Student: The target is acyl carrier protein from Lactobacillus: MKDKLIEILKENLEIDDDTLRTINSKTILFGPLTETGFDSIDAMAYIAGLRREFNIPNDQNITLDNIISIEATTNWLKEKKYAI
The starting antibody Fv is: VH: EVQLVESGGGLVQPGGSLRLSCAASGFTFSRNMIHWVRQAPGKGLEWVASISLKYGITYYADSVKGRFTISADTSKNTAYLQMNSLRAEDTAVYYCARSQSFYFLYWGQGTLVTVSS VL: DIQMTQSPSSLSASVGDRVTITCRASQRVYDLNVFAWYQQKPGKAPKLLIYSATNLQSGVPSRFSGSRSGTDFTLTISSLQPEDFATYYCQQYDFTGYYTFGQGTKVEIK

This is the structural model for those sequences.
Amino acid sequence: MKDKLIEILKENLEIDDDTLRTINSKTILFGPLTETGFDSIDAMAYIAGLRREFNIPNDQNITLDNIISIEATTNWLKEKKYAI
Amino acid sequence: EVQLVESGGGLVQPGGSLRLSCAASGFTFSRNMIHWVRQAPGKGLEWVASISLKYGITYYADSVKGRFTISADTSKNTAYLQMNSLRAEDTAVYYCARSQSFYFLYWGQGTLVTVSS
Amino acid sequence: DIQMTQSPSSLSASVGDRVTITCRASQRVYDLNVFAWYQQKPGKAPKLLIYSATNLQSGVPSRFSGSRSGTDFTLTISSLQPEDFATYYCQQYDFTGYYTFGQGTKVEIK
Repeated sequence: MKDKLIEILKENLEIDDDTLRTINSKTILFGPLTETGFDSIDAMAYIAGLRREFNIPNDQNITLDNIISIEATTNWLKEKKYAI
Repeated sequence: EVQLVESGGGLVQPGGSLRLSCAASGFTFSRNMIHWVRQAPGKGLEWVASISLKYGITYYADSVKGRFTISADTSKNTAYLQMNSLRAEDTAVYYCARSQSFYFLYWGQGTLVTVSS
Repeated sequence: DIQMTQSPSSLSASVGDRVTITCRASQRVYDLNVFAWYQQKPGKAPKLLIYSATNLQSGVPSRFSGSRSGTDFTLTISSLQPEDFATYYCQQYDFTGYYTFGQGTKVEIK
């Protein structure tokens, strides 16, 4: 799951290699405490990538708490049954 | 240390034009979003425009769309707000702000624009 | 567009009072955690207090708190201090690139 979500970040966001290498499952991706410096357009791009990869309907809400880290995203995808 | 310094405010007649500048320092300018937020005297905050330098995308409030243009010069670490066809209701202090994700963490001191005959 | 309506528009309070400010979104939004509170003192730029509706920004005193119930967002100051007399604004982001502020709540000394 971690590697798949890292690929989604790589494919959908403009990320420098140094930032990408620092991302682990608990890295805070978004918000004022962000460790990556991702902006609101990065967040929209990540959400769009998640919807495509996991066939998430457009009317399914995805919140900041759901995507704040790879671990949070993984847990949310499993909870909603979008991933095994 | 993050700093944002606005300049270019002043008195202008209705229908006139003015260009505001926002000089930025203390962060990687080309990888950030910059915003203009205004405040009419005695009134509340109004978001005006945003630019993402990383993605080359701009956004405008409906109240200024077609009249204002946000831009940036990465070689000077400076964002601009070109304001055309100015109206009395455009009178405000104009703040430059940097967001972190969805939130305006860093603000300049503001520059006053007065649109009056 | 989503309208943000703050209440009250102004209030008078004494040092030590519990103060509550409410902001209501005009419609239900699916991504409601993108919501913030700002403090502004006269002649100064706004300062972020609360992000994601409930999270305290670094350096903000613990007497400030945020909460949410449906489309209603609340800022509470548990025991008002002299430095808290200011105007407070809510803000949301609509995930289409647009930001909206509430009209503000002025907190004055009684």

Tutor: Every structure and binding effect we discuss is computed rather than measured.

Student: Numbering along each chain, with H: for heavy, L: for light and no prefix for the target, L:D31 hydrogen-bonds to the I62 backbone and L:Y51 rests against P32. If we substitute D to E at position L:31 and Y to K at position L:51, do we lose affinity?

Tutor: Yes, predicted affinity falls sharply. No reliable binding arrangement emerges, so contacts cannot tell us why. We keep the parent sequence, replacing it only when a variant improves on it.

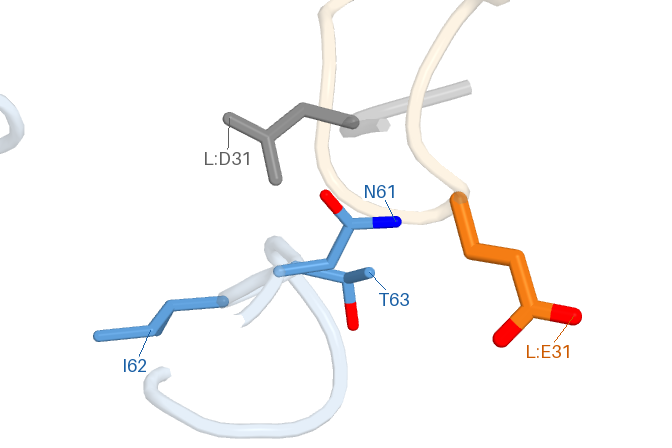
D to E at position L:31 is overlaid on the parent's pose near N61, I62 and T63, with the old side chain gray, the new orange and the target blue. Each close-up shows one of several predicted models, with close polar atoms joined by dashes; the text goes by what most predictions agree on, which may be fewer bonds.

Student: H:Y55 touches I41 and hydrogen-bonds to E14 and D42. H:Q100, H:L105 and L:Y51 meet P32. Would Y to E at position H:55, Q to M at H:100, L to V at H:105 and Y to F at L:51 make binding worse or better?

Tutor: Neither, by prediction. The three nonpolar replacements still meet P32. H:E55 keeps I41 but loses the hydrogen bonds and puts negative charge near D42. New contacts elsewhere, including L:L48 and L:Q57 against P32, may compensate.

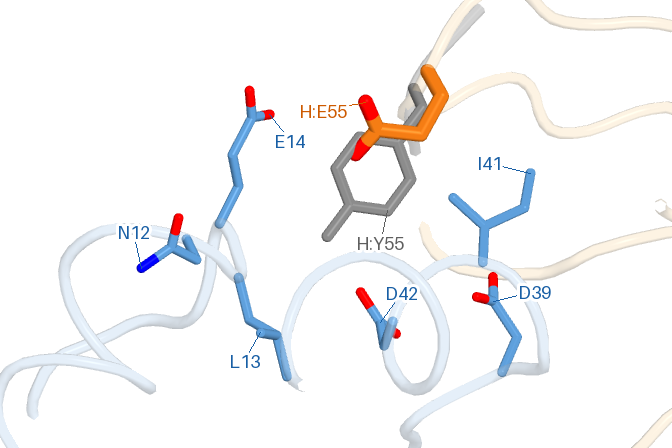
Y to E at position H:55 is shown with E14, I41 and D42.

Student: Quick check on Y to R at position H:55 alone, replacing that same ring beside E14, I41 and D42: gain, loss, or wash?

Tutor: A predicted wash. Arginine still touches I41 and forms a salt bridge with D42, perhaps offsetting the lost E14 contacts.

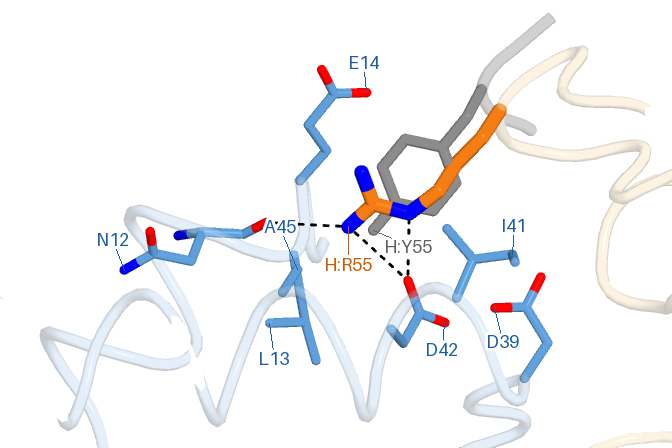
Y to R at position H:55 is shown with E14, I41 and D42.

Student: L:Y30 contacts N61, and L:F95 lies against I47. With Y to K at position L:30 and F to Y at L:95, do we lose affinity?

Tutor: No, we gain it in the model, and this becomes the parent sequence. L:K30 hydrogen-bonds to N58 and N61, despite sitting near positive R51, while L:Y95 only grazes M44. The benefit may come through neighbors: L:D31 gains a salt bridge with R51, and L:L32 gains contact with A43 and a backbone hydrogen bond with I62.

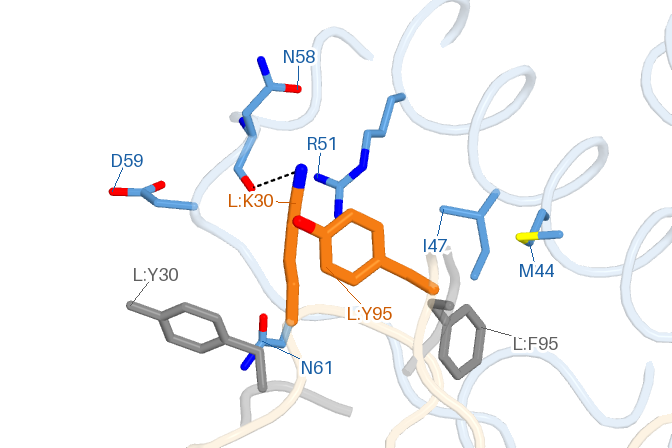
Y to K at position L:30 and F to Y at L:95 appear with M44, I47, R51, N58 and N61.

Student: H:F102 sits against S40, A43 and L64, and H:L105 against P32. Hypothetically, would F to Y at position H:102 and L to M at H:105 make binding worse or better?

Tutor: Much worse, the prediction says, with no convincing complex. The added hydroxyl may suit the nonpolar surroundings of A43 and L64 poorly, though the methionine could also matter.

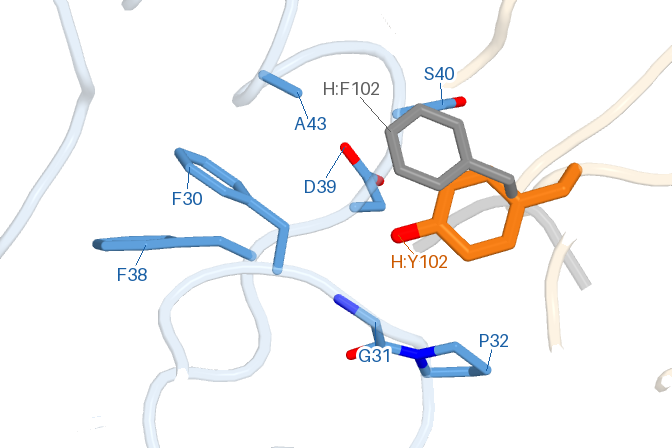
F to Y at position H:102 is shown with F30, S40 and A43.

Student: L:D31 pairs with R51 and the I62 backbone, while L:Y93 touches and hydrogen-bonds to S40. D to V at position L:31 and Y to V at L:93: gain, loss, or wash?

Tutor: A large predicted loss. L:V31 merely brushes I47, R51 and I62, and L:V93 makes no lasting contact. Valine offers neither aspartate's charge nor tyrosine's reach, so both substitutions plausibly hurt.

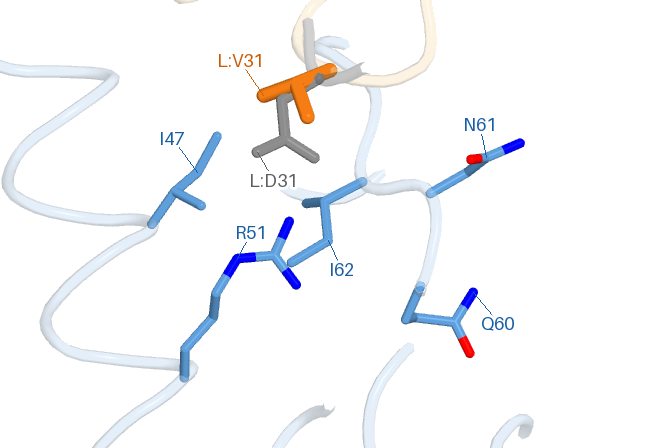
D to V at position L:31 is shown with I47, R51 and I62.

Student: H:R31 bonds with E14 and D16, and H:F102 meets S40, A43 and L64. L:L32 contacts A43, I47 and I62, while L:R28 has no stable partner. With R to Y at position H:31, F to P at H:102, R to P at L:28 and L to R at L:32, do we lose affinity?

Tutor: Yes, computed affinity drops steeply, and the binder's placement is uncertain. Prolines may distort the loops, and arginine brings charge to a nonpolar patch, but these effects cannot be separated.

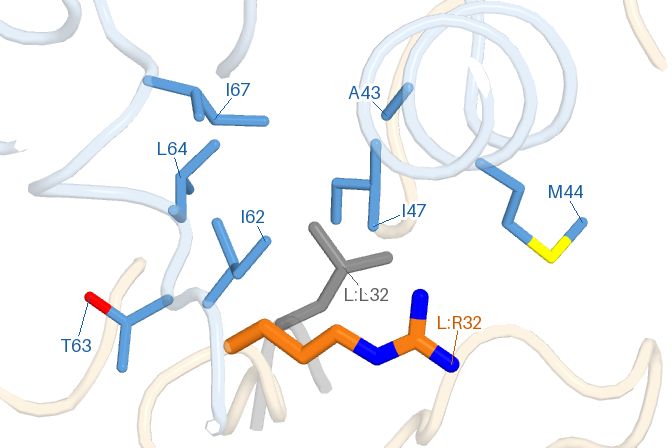
L to R at position L:32 is overlaid on the parent's pose near A43, I47 and I62.

Student: H:M33 touches D39 and I41, H:Y103 covers G31 and P32, and H:F102 and L:Y93 share S40. Would M to N at position H:33, F to Y at H:102, Y to H at H:103 and Y to F at L:93 be worse or better?

Tutor: Far worse in the model, with no dependable pose. Tyrosine at H:102 is again a suspect, but again it has company.

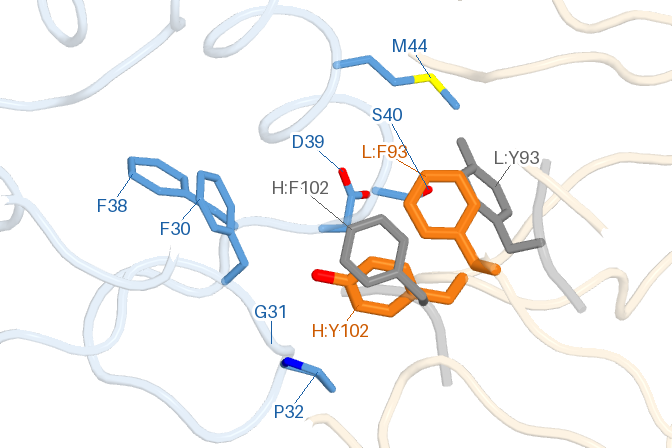
F to Y at position H:102 and Y to F at L:93 appear with F30, S40 and M44.

Student: L:Y99 only skims S40. Y to W at position L:99: gain, loss, or wash?

Tutor: A predicted gain, which we carry forward. Tryptophan settles against S40, H:F102 reaches F30 and L:V34 meets L64, although L:Y93 loses its hydrogen bond to S40. The larger ring probably fills the space better.

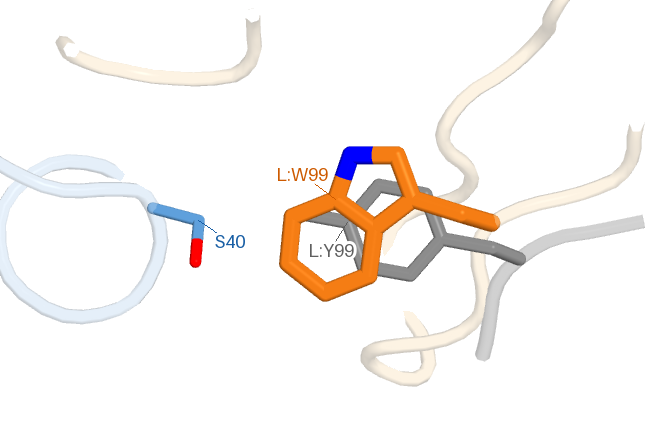
Y to W at position L:99 is shown with S40.

Student: H:M33 touches D39 and I41, L:Q57 meets P32, L:Y93 meets S40, and L:V29 has no regular contact. With M to I at position H:33, V to S at L:29, Q to F at L:57 and Y to F at L:93, do we lose affinity?

Tutor: No, predicted affinity rises, and all four enter the parent sequence. H:I33 keeps the same partners and L:S29 still has none. L:F57 adds L33, L:F93 adds M44, and H:K54 gains a salt bridge with D39. Broader nonpolar contact may help, though no single substitution can take the credit.

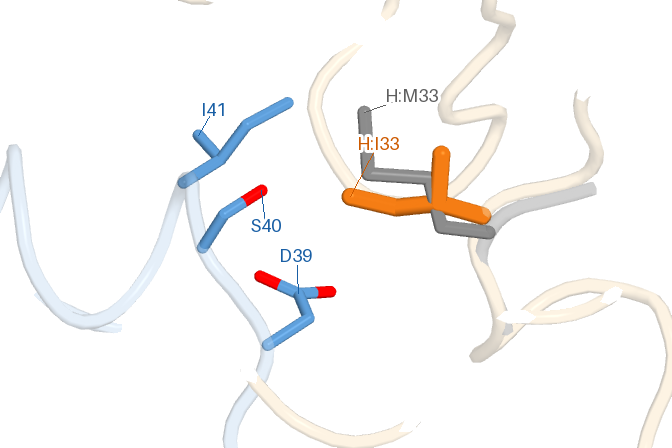
M to I at position H:33 is shown with D39, S40 and I41.

Student: H:Y103 covers G31 and P32, and L:F57 covers P32 and L33. Would Y to I at position H:103 and F to I at L:57 make binding worse or better?

Tutor: Much worse, as modelled, and no trustworthy complex forms. Flat aromatic rings often stack well on proline, which branched isoleucine may be unable to imitate.

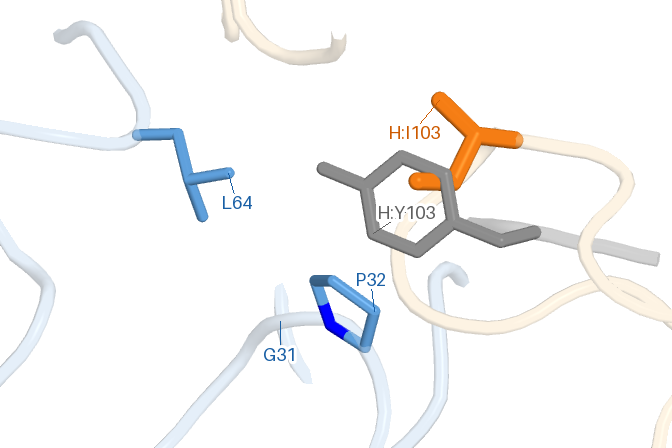
Y to I at position H:103 is shown with G31, P32 and L64.

Student: H:R31 hydrogen-bonds to the E14 backbone, and L:S52 hardly reaches L64. R to K at position H:31 and S to Y at L:52: gain, loss, or wash?

Tutor: A computed wash. H:K31 forms a salt bridge with D16, while L:Y52 touches L64 and hydrogen-bonds to D65. However, H:S101 loses a backbone hydrogen bond with F38 and L:L48 leaves P32, which may cancel the benefit.

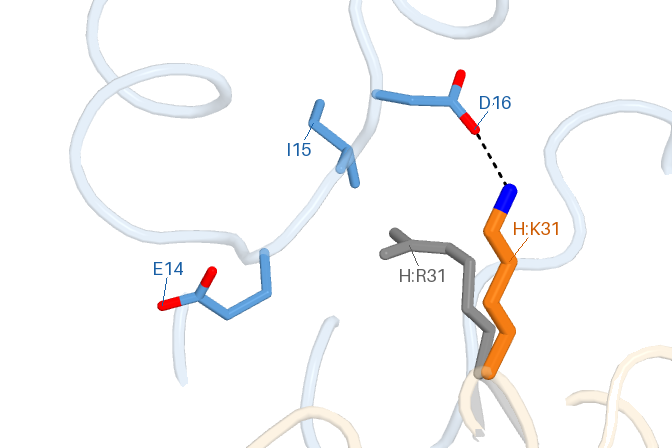
R to K at position H:31 is shown with E14, I15 and D16.

Student: H:Y103, L:Y51 and L:F57 surround P32, and L:V34 touches L64. With Y to F at position H:103, V to L at L:34, Y to L at L:51 and F to M at L:57, do we lose affinity?

Tutor: Yes, a large fall is predicted, leaving no clear binding mode. Removing two rings around P32 is a plausible cause, as is crowding by the bigger L:L34.

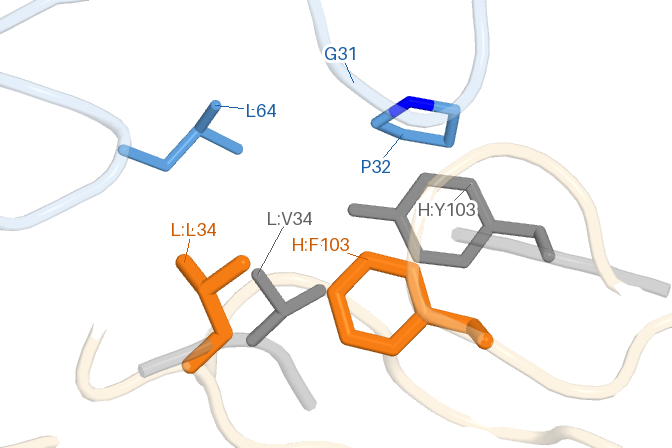
Y to F at position H:103 and V to L at L:34 appear with G31, P32 and L64.

Student: L:D31 engages I47, R51 and I62, and L:F93 lies against S40 and M44. Hypothetically, would D to G at position L:31 and F to S at L:93 be worse or better?

Tutor: Far worse for predicted binding. L:G31 makes only a backbone hydrogen bond to N61, and L:S93 has no stable contact. As with the two valines, the salt bridge and the ring disappear together, so either or both could be responsible.

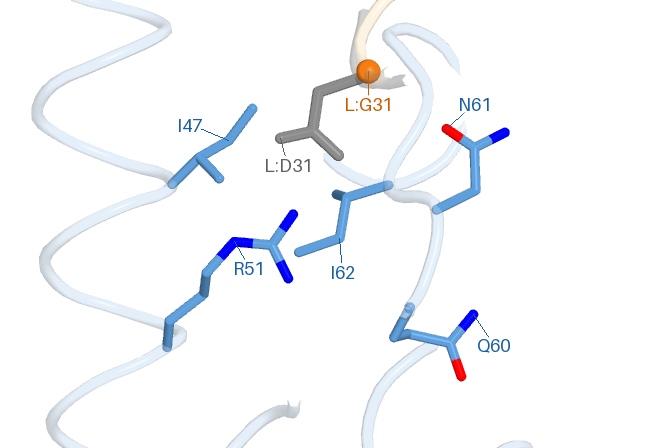
D to G at position L:31 is shown with I47, R51, N61 and I62.

Student: H:I34 has no consistent contact with the target. I to M at position H:34: gain, loss, or wash?

Tutor: A wash in the model. Methionine makes no lasting contact either, which probably explains it, although L:L48 slips off P32.

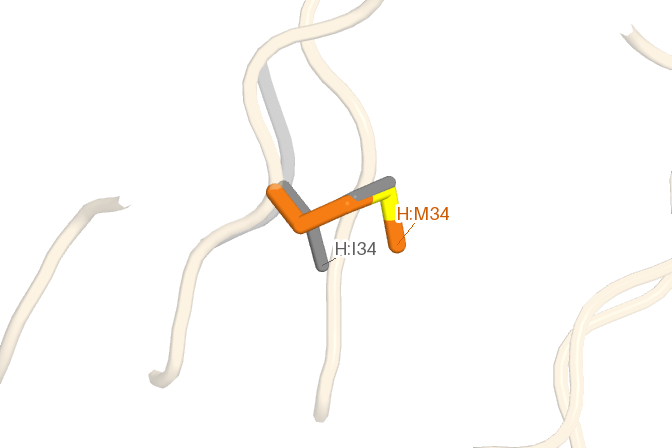
I to M at position H:34 is shown with no target residue close enough to draw.

Student: L:L32 nestles against A43 and I47, with backbone hydrogen bonds to I62 and L64. If we make L to M at position L:32, do we lose affinity?

Tutor: Yes, predicted affinity falls. Methionine keeps I47 and the backbone bonds but loses A43, suggesting that leucine's branched shape fits this helix surface better.

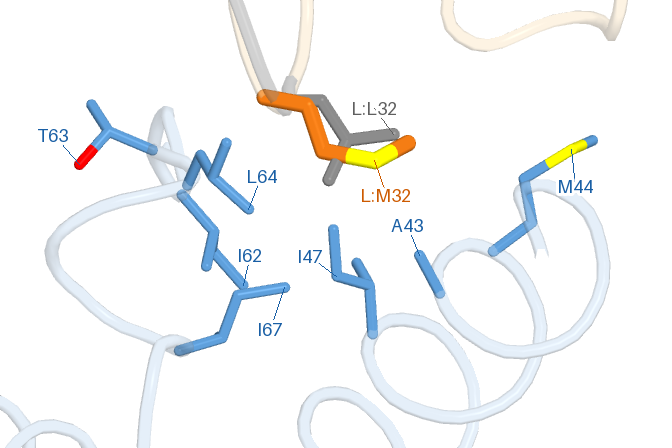
L to M at position L:32 is shown with A43, I47, I62 and L64.

Student: L:Y98 has no steady partner on the target. Would Y to R at position L:98 make binding worse or better?

Tutor: Neither, according to the prediction. Arginine finds no partner either, so this position seems to contribute little directly.

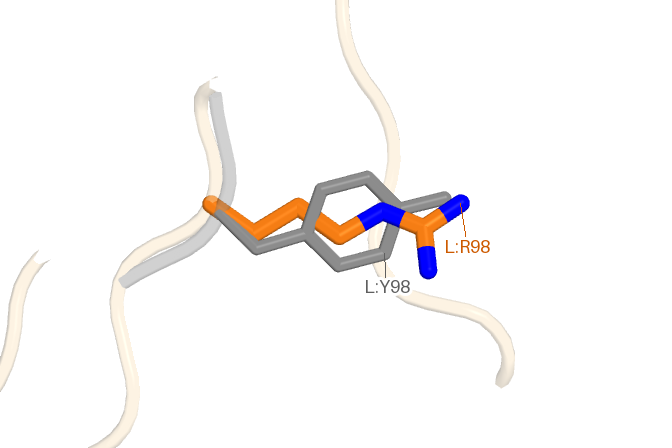
Y to R at position L:98 is shown with no target residue in range.

Student: L:K30 hydrogen-bonds to N58 near positive R51, and L:W99 rests on S40. K to Q at position L:30 and W to R at L:99: gain, loss, or wash?

Tutor: A predicted wash. L:Q30 hydrogen-bonds to N58 and N61, and L:R99 to S40. Relief from charge repulsion may be balanced by losing the tryptophan packing and the backbone bond between L:L32 and L64.

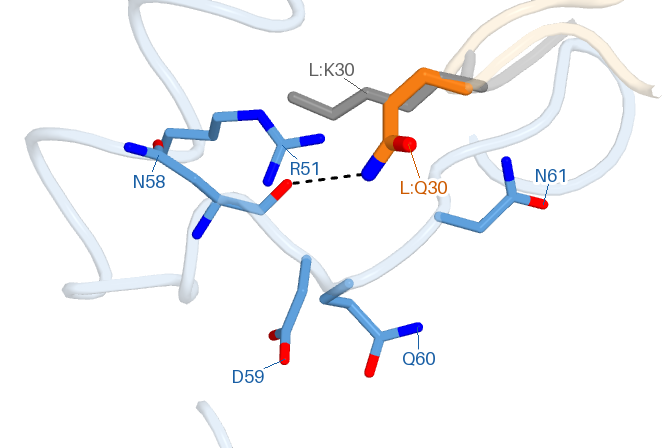
K to Q at position L:30 is shown with R51, N58 and N61.

Student: Which design comes out best overall?

Tutor: The current parent sequence, predicted to bind far better than the start, with a confidently modelled interface. It carries M to I at position H:33, V to S at L:29, Y to K at L:30, Q to F at L:57, Y to F at L:93, F to Y at L:95 and Y to W at L:99.
Its sequence is: VH: EVQLVESGGGLVQPGGSLRLSCAASGFTFSRNIIHWVRQAPGKGLEWVASISLKYGITYYADSVKGRFTISADTSKNTAYLQMNSLRAEDTAVYYCARSQSFYFLYWGQGTLVTVSS VL: DIQMTQSPSSLSASVGDRVTITCRASQRSKDLNVFAWYQQKPGKAPKLLIYSATNLFSGVPSRFSGSRSGTDFTLTISSLQPEDFATYYCQQFDYTGYWTFGQGTKVEIK

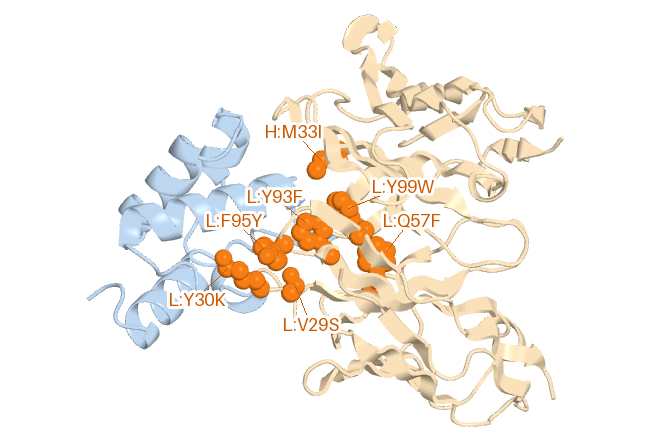
The whole complex shows the target in pale blue and the binder in pale orange, with substituted side chains as orange spheres.

Student: What does this target want from a binder?

Tutor: The predictions favor aromatic rings around P32, at H:103, L:51 and L:57. Along the helix from S40 to I47, they favor phenylalanine at H:102, a ring at L:93, a nonpolar side chain at H:33, leucine over methionine at L:32 and tryptophan over tyrosine at L:99. Only those last two preferences rest on single substitutions.

They also favor complementary polar groups: aspartate at L:31 facing R51, and lysine at H:54, which is never varied, facing D39 and D42. H:55 accepts tyrosine or arginine, and H:34 and L:98 tolerate the replacements tried.

They argue against stripping the rings around P32, putting tyrosine or proline at H:102, or placing small uncharged residues at both L:31 and L:93.